Shaping a minibinder against a Rhodospirillales thioesterase

The binder covers a surface near the N terminus of a thioesterase from Rhodospirillales, where an extended strand leads into helices bearing hydrophobic and charged side chains.

Target sequence: MNATSADILPLSKVINILRDEDRLTDINGLVPYADFLGVVSAFEGGELVSRLPFREDMIGNYTTRIFHGGVLGALMEQAAYVHLLHDLKRLRLPKVINISINYLRPVVPEDVLAGCITVRQGARIANVRVRSWQTSWNEPVGTADVHFLLPKIRK

Starting 89-residue minibinder: DDDDRWMRVRQFPRVIEDDDDGGDDVTVRVIAVLYALDKDGELKTYYFTNTVKAPKVPSSSSSSSKVAKFKLKLKTPFGDVDVDVEVDV

Here is the predicted structure of the unmutated complex.
Amino acid sequence: MNATSADILPLSKVINILRDEDRLTDINGLVPYADFLGVVSAFEGGELVSRLPFREDMIGNYTTRIFHGGVLGALMEQAAYVHLLHDLKRLRLPKVINISINYLRPVVPEDVLAGCITVRQGARIANVRVRSWQTSWNEPVGTADVHFLLPKIRK
Amino acid sequence: DDDDRWMRVRQFPRVIEDDDDGGDDVTVRVIAVLYALDKDGELKTYYFTNTVKAPKVPSSSSSSSKVAKFKLKLKTPFGDVDVDVEVDV
Repeated sequence: MNATSADILPLSKVINILRDEDRLTDINGLVPYADFLGVVSAFEGGELVSRLPFREDMIGNYTTRIFHGGVLGALMEQAAYVHLLHDLKRLRLPKVINISINYLRPVVPEDVLAGCITVRQGARIANVRVRSWQTSWNEPVGTADVHFLLPKIRK
Repeated sequence: DDDDRWMRVRQFPRVIEDDDDGGDDVTVRVIAVLYALDKDGELKTYYFTNTVKAPKVPSSSSSSSKVAKFKLKLKTPFGDVDVDVEVDV
């Protein structure tokens, strides 16, 4: 009978484990808001895609049946975060500085997808652009530009 | 109030090694997350990991499949939290 205990450790060490095991997409279960939303990230055809599975509690207006305004923003921020973690050469925990969102279409009661590109990765600042869609890539429901602060690496 | 603190544990076990062909054990990496509300109503998040070598045992849900089972004790600021871990082999 072996009872094993575990002590608290910082998130950065957990993320190193995920990175070493090629599991960075599992970060969505470690962040409260992403876990609550149920965000799932996976590679499809070599591209990292994040999905928000539909739930009835995401509806903000039951007459029109469209999502709460903040839900799409939360998905796009998380998608950018996971995407950037995959792009970084060395692990650093990005901190969101700014997110600029364009809401293009109402989000209907179906899954939402998000895909990203890293626009720039400087020494201290990274910029990720997000596109979100439901039915067609060519008919996005929203876009975002997310800026991240990258913690300084010293000695 | 402290005894009735809202907490939730999530666990993410994965087999990372099957020690040897024909061996009785697997090595399991467990990542666990504790979400807890403190006395002020602030959500706190705590992370845990361990690597556990555990025996393969028959699954209770399938006659031909095996699982690894063990207990993990999370040492939290609010006391120890016991977690039962089961992962398909």

Every structure and outcome here is computed, not measured. Each trial mutates the baseline, the best binder so far, and residues belong to the binder unless identified as the target's.

The first trial puts valine in place of Ile31 and leucine in place of Phe48. The predicted grip is far looser. Ile31 rests against target Val14, which valine only grazes, and Leu48 loses phenylalanine's contact with target Asp7. Smaller side chains may underfill these sites, despite new contacts elsewhere.

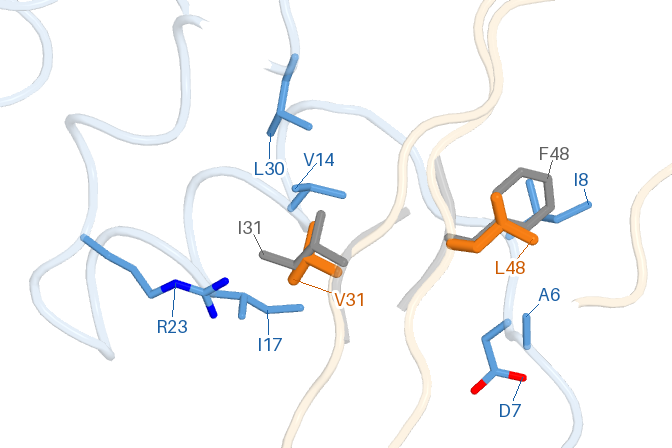
Leucine in place of Phe48 and valine in place of Ile31 near target Ile8 and Val14, with old side chains gray, new ones orange and target residues blue. These views use one predicted model apiece and draw its polar contacts as dashes; only those that persist from model to model count as bonds in the text.

With histidine in place of Arg10 and phenylalanine in place of Arg29, the binder likely ranks far below the baseline. The arginines form salt bridges with target Asp35 and Glu21, respectively. No reliable bound arrangement emerges for the variant, so lost charge pairing is only a plausible explanation.

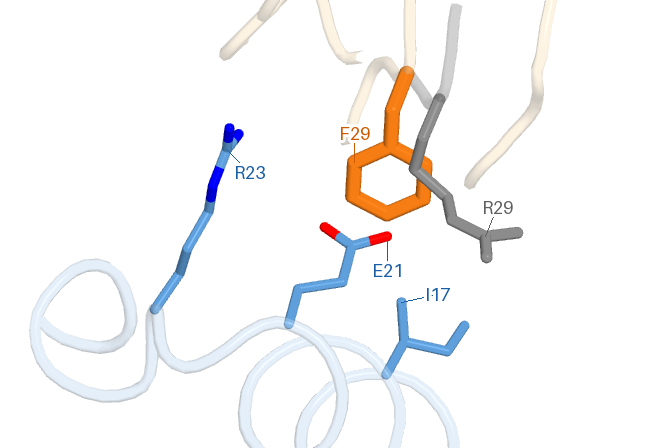
Phenylalanine in place of Arg29, near target Ile17, Glu21 and Arg23.

The predicted effect of glutamine in place of both Ile31 and Asn50 is much weaker binding. Gln50 preserves the hydrogen bond to the target's Ser5 backbone, but Gln31 merely brushes target Val14, Leu18 and Leu30, hydrophobic neighbours that probably suit an amide poorly. Arg14 and Tyr35 also lose hydrogen bonds.

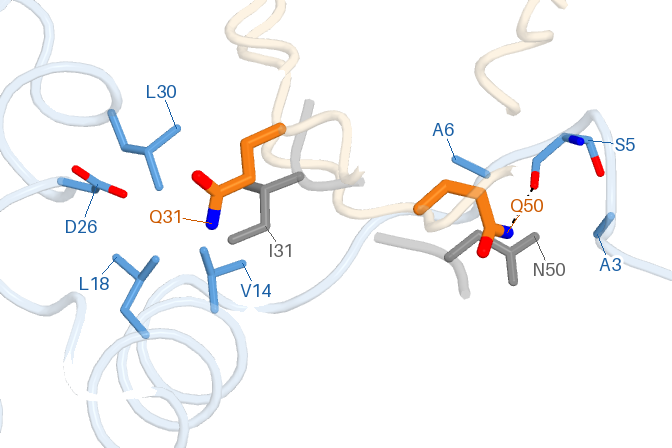
Glutamine in place of Ile31 and Asn50, near target Ser5, Val14 and Leu30.

The sequence containing isoleucine in place of Arg29 and phenylalanine in place of Leu43 is predicted to bind more loosely. Position 43 still lies against target Pro32. Ile29 loses the salt bridge to target Glu21 and scarcely reaches target Ile17, making it the likelier cause.

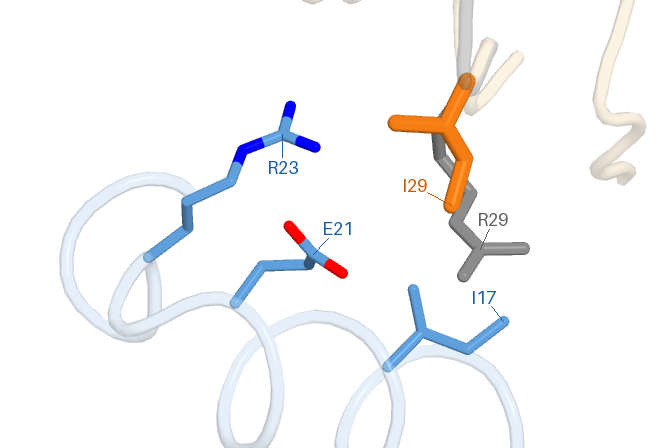
Isoleucine in place of Arg29, near target Ile17 and Glu21.

With isoleucine in place of Phe12 and leucine in place of Ile31, the modelled grip is about unchanged. Leu31 reaches target Ile17 and Leu18 as well as Val14, while position 12 trades target Gly29 for Asp26 and Tyr35 loses a hydrogen bond. Gains and losses may cancel, and the starting design remains the baseline.

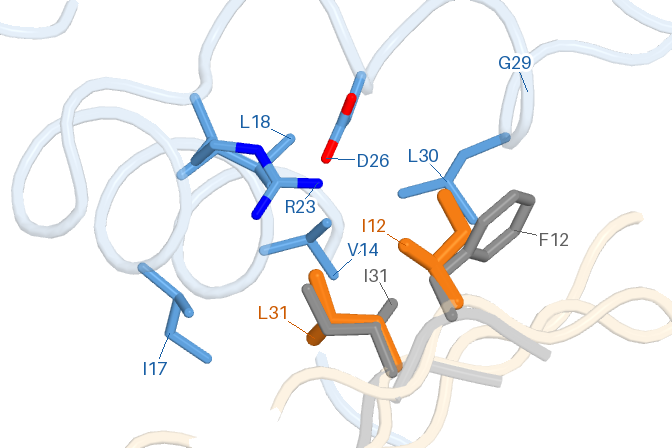
Leucine in place of Ile31 and isoleucine in place of Phe12, near target Val14, Asp26 and Leu30.

With alanine in place of Val33 and arginine in place of Val52, the binder likely ranks above the baseline. Ala33 still touches target Leu30, and Arg52 hydrogen-bonds to target Thr4, which valine only leaned against. The smaller alanine may let neighbours settle closer, as Trp6 now meets target Phe36 and Ile31 meets target Ile17. Both mutations are kept.

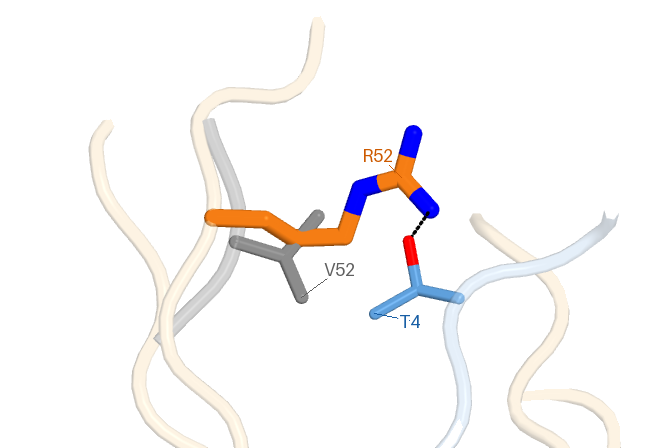
Arginine in place of Val52, beside target Thr4.

The expected effect of leucine in place of Tyr35 and glycine in place of Leu43 is far weaker binding. Leucine cannot supply tyrosine's hydrogen bond to target Asp35 and loses touch with target Phe36. Glycine, having no side chain, gives up Leu43's contact with target Pro32. Either loss could matter.

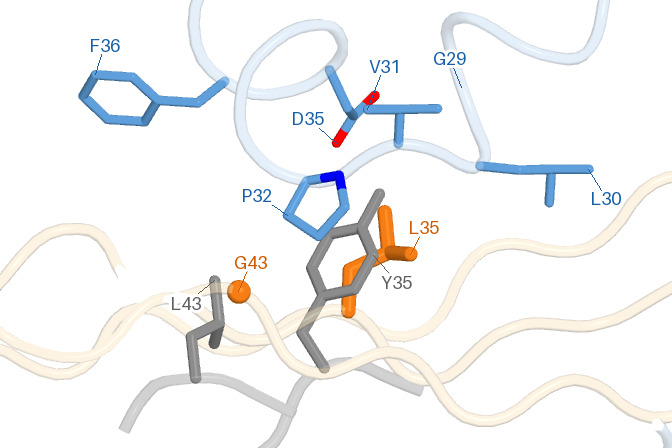
Leucine in place of Tyr35 and glycine in place of Leu43, near target Pro32, Asp35 and Phe36.

The sequence containing arginine in place of Phe12 and valine in place of Thr51 is expected to bind more tightly. Arg12 retains contact with target Gly29 and Leu30, adds target Asp26, and hydrogen-bonds through its own backbone to target Arg23. Positive charge beside that aspartate may help. Position 51 has no lasting target contact either way, and Arg52's hydrogen bond disappears. Both mutations join the baseline.

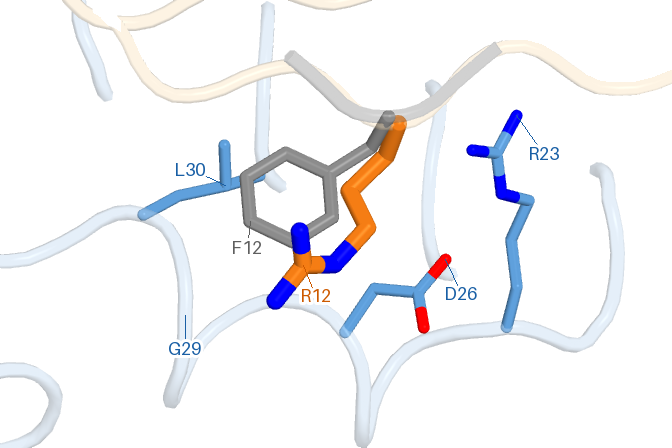
Arginine in place of Phe12, near target Arg23, Asp26 and Leu30.

With lysine in place of Arg14 and serine in place of Thr49, the predicted grip is tighter than before. Lysine, like arginine, hydrogen-bonds to the target's Glu21 backbone and sits beside the like-charged target Arg23. Serine only skims target Leu9 and Ile17, where threonine was packed. The contacts do not explain the gain, but both mutations carry forward.

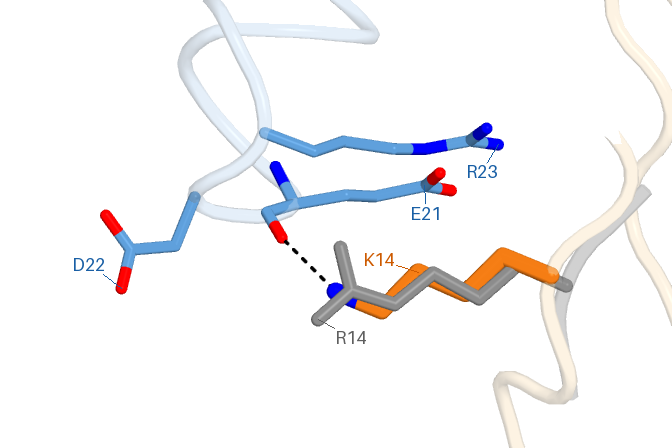
Lysine in place of Arg14, near target Glu21 and Arg23.

With leucine in place of Lys14 and aspartate in place of Phe48, the binder likely ranks far below the baseline. Its placement on the target is uncertain. Leucine lacks lysine's hydrogen-bonding amine, and aspartate may be a poor substitute for a ring lying across target Ala6, Asp7 and Ile8.

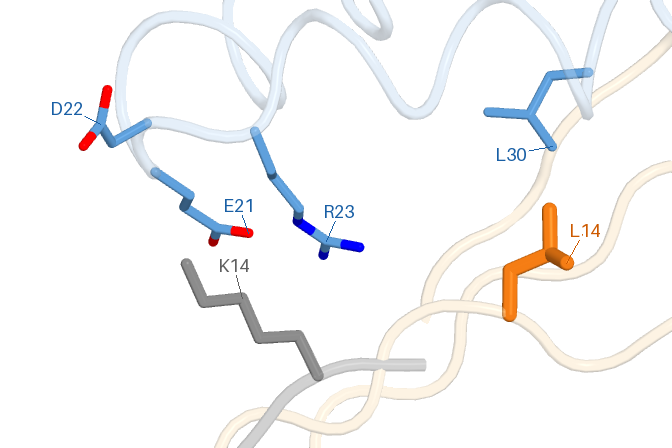
Leucine in place of Lys14, overlaid on the earlier design's pose near target Glu21 and Arg23.

The computed effect of proline in place of Lys14 and tryptophan in place of Arg29 is much weaker binding. Both original residues engage target Glu21. The variant yields no dependable complex, perhaps because proline disrupts its strand and tryptophan cannot form a salt bridge.

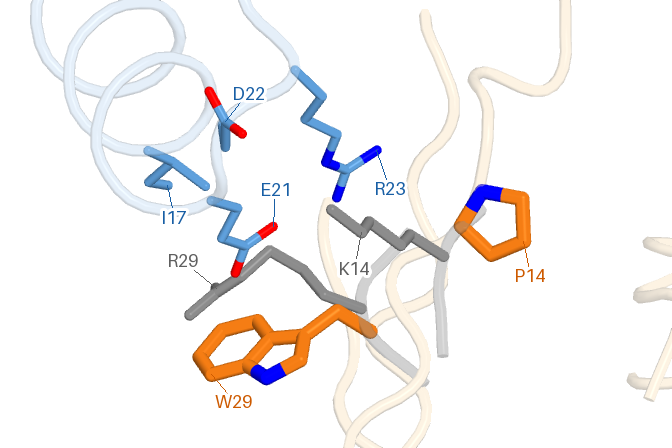
Tryptophan in place of Arg29 and proline in place of Lys14, overlaid on the earlier design's pose near target Ile17 and Glu21.

The sequence containing glutamate in place of Arg52 and arginine in place of Lys75 is predicted to bind about as tightly as before. Glu52 restores a hydrogen bond to target Thr4, and Arg75 maintains backbone pairing with target Ala6. Charge at position 52 appears to matter little, and the baseline stands.

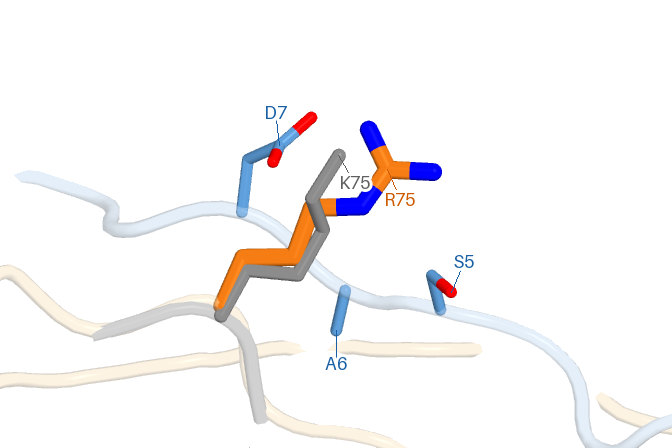
Arginine in place of Lys75, near target Ser5 and Ala6.

With phenylalanine in place of Arg12 and threonine in place of Val30, the computed grip is looser. Phe12 makes the same contacts as arginine, and position 30 has no consistent target contact, but Tyr35 slips off target Leu30 and Val31. Lost charge near target Asp26 or an indirect effect of threonine could be responsible.

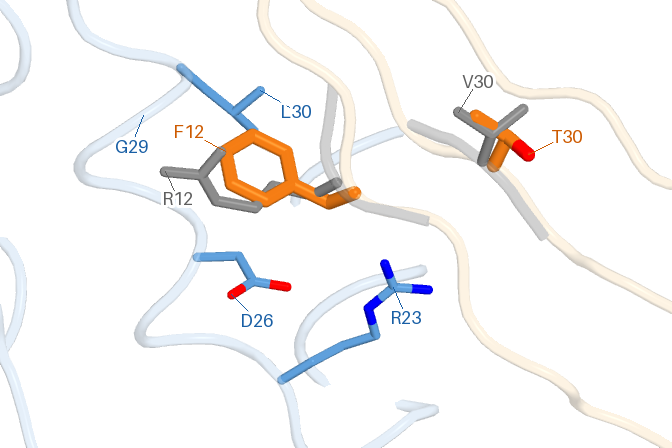
Phenylalanine in place of Arg12 and threonine in place of Val30, with target Asp26 and Leu30.

With asparagine in place of Ile31 and phenylalanine in place of Lys75, the binder likely ranks far below the baseline. Ile31 had nestled against target Ile17 and Leu30, and Lys75 against target Ser5 and Ala6. The new contacts cannot be trusted, though an amide at position 31 is again a suspect.

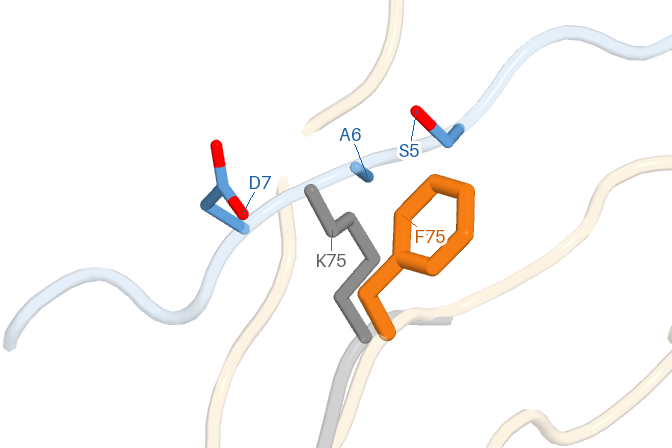
Phenylalanine in place of Lys75, overlaid on the earlier design's pose near target Ser5 and Ala6.

The predicted effect of phenylalanine in place of Tyr46 and tyrosine in place of Leu72 is neither stronger nor weaker binding. The ring at 46 still meets target Ile8, suggesting its hydroxyl is dispensable. Position 72 keeps target Thr4 and exchanges target Ser5 for Ala6. Neither mutation is kept.

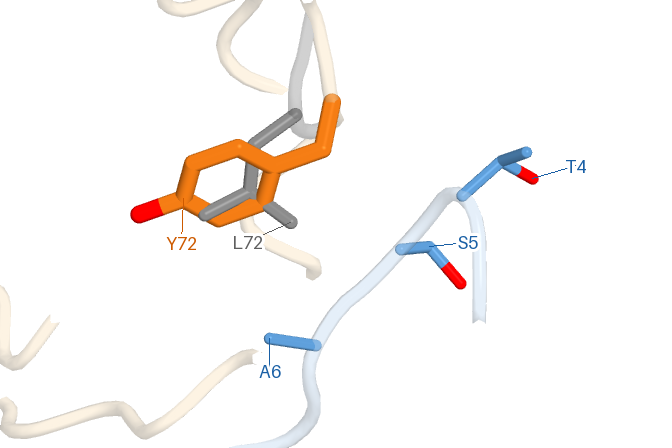
Tyrosine in place of Leu72, near target Thr4, Ser5 and Ala6.

The sequence containing phenylalanine in place of Tyr35 and methionine in place of Leu74 is predicted to bind far more loosely. Position 74 only grazes target Ala6 in either form. Phe35 loses the hydrogen bond to target Asp35 and contact with target Phe36, while Arg12 disengages from target Arg23 and Asp26. This tyrosine's hydroxyl probably matters.

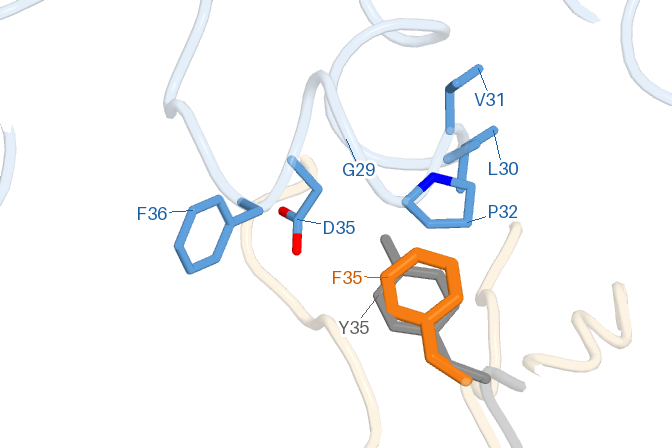
Phenylalanine in place of Tyr35, near target Pro32, Asp35 and Phe36.

With valine in place of Ile16 and phenylalanine in place of Arg29, the expected grip is looser. Phe29 still touches target Ile17 and Glu21 but forms no salt bridge. That glutamate also loses its hydrogen bond from Lys14 and faint contact with position 16, suggesting that packing alone serves it less well.

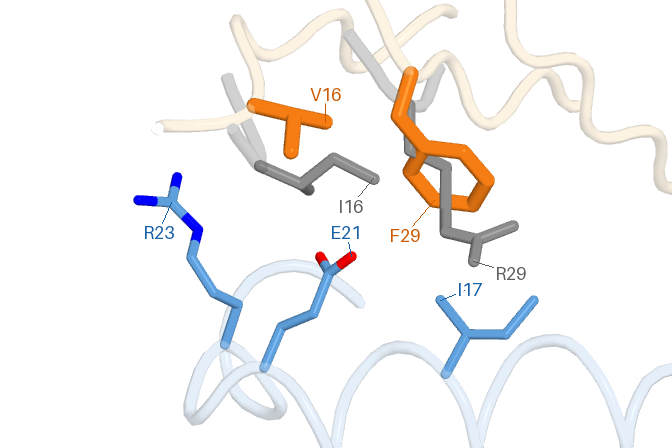
Phenylalanine in place of Arg29 and valine in place of Ile16, near target Ile17 and Glu21.

The best design carries Arg12, Lys14, Ala33, Ser49, Val51 and Arg52. It has a confidently modelled interface and is predicted to bind far better than the start, though its mutations arrived in pairs and none earns individual credit.

Final sequence: DDDDRWMRVRQRPKVIEDDDDGGDDVTVRVIAALYALDKDGELKTYYFSNVRKAPKVPSSSSSSSKVAKFKLKLKTPFGDVDVDVEVDV

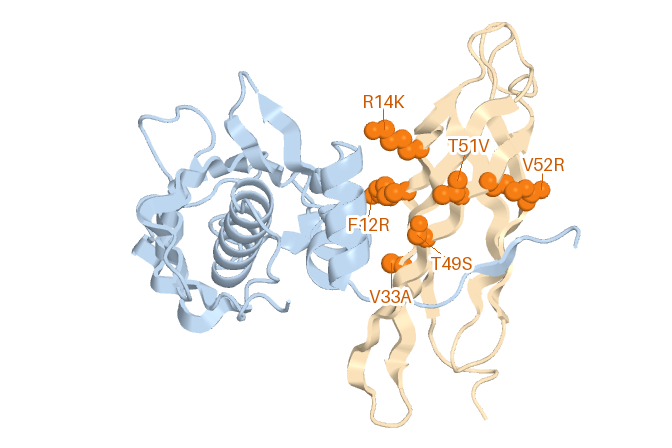
The final complex, with the target pale blue, the binder pale orange and side chains that differ from the start as orange spheres.

Against this target, the predictions favor positive side chains facing its acidic residues: Arg10 at target Asp35, Arg12 near target Asp26, and Lys14 and Arg29 at target Glu21. They favor tyrosine at 35 for both ring and hydroxyl. Over the target's hydrophobic helical patch, they favor isoleucine or leucine at 31, alongside a small residue at 33 and the untested Tyr47. Along the target's N-terminal stretch, Tyr47, Lys73 and Lys75 provide backbone pairing and Phe48 a broad ring, while positions 46, 52 and 72 tolerate some variation. The changes to avoid, each judged alongside a second mutation, are shrinking position 31 or making it polar, removing the charge at 29, losing the ring at 48, and replacing Tyr35.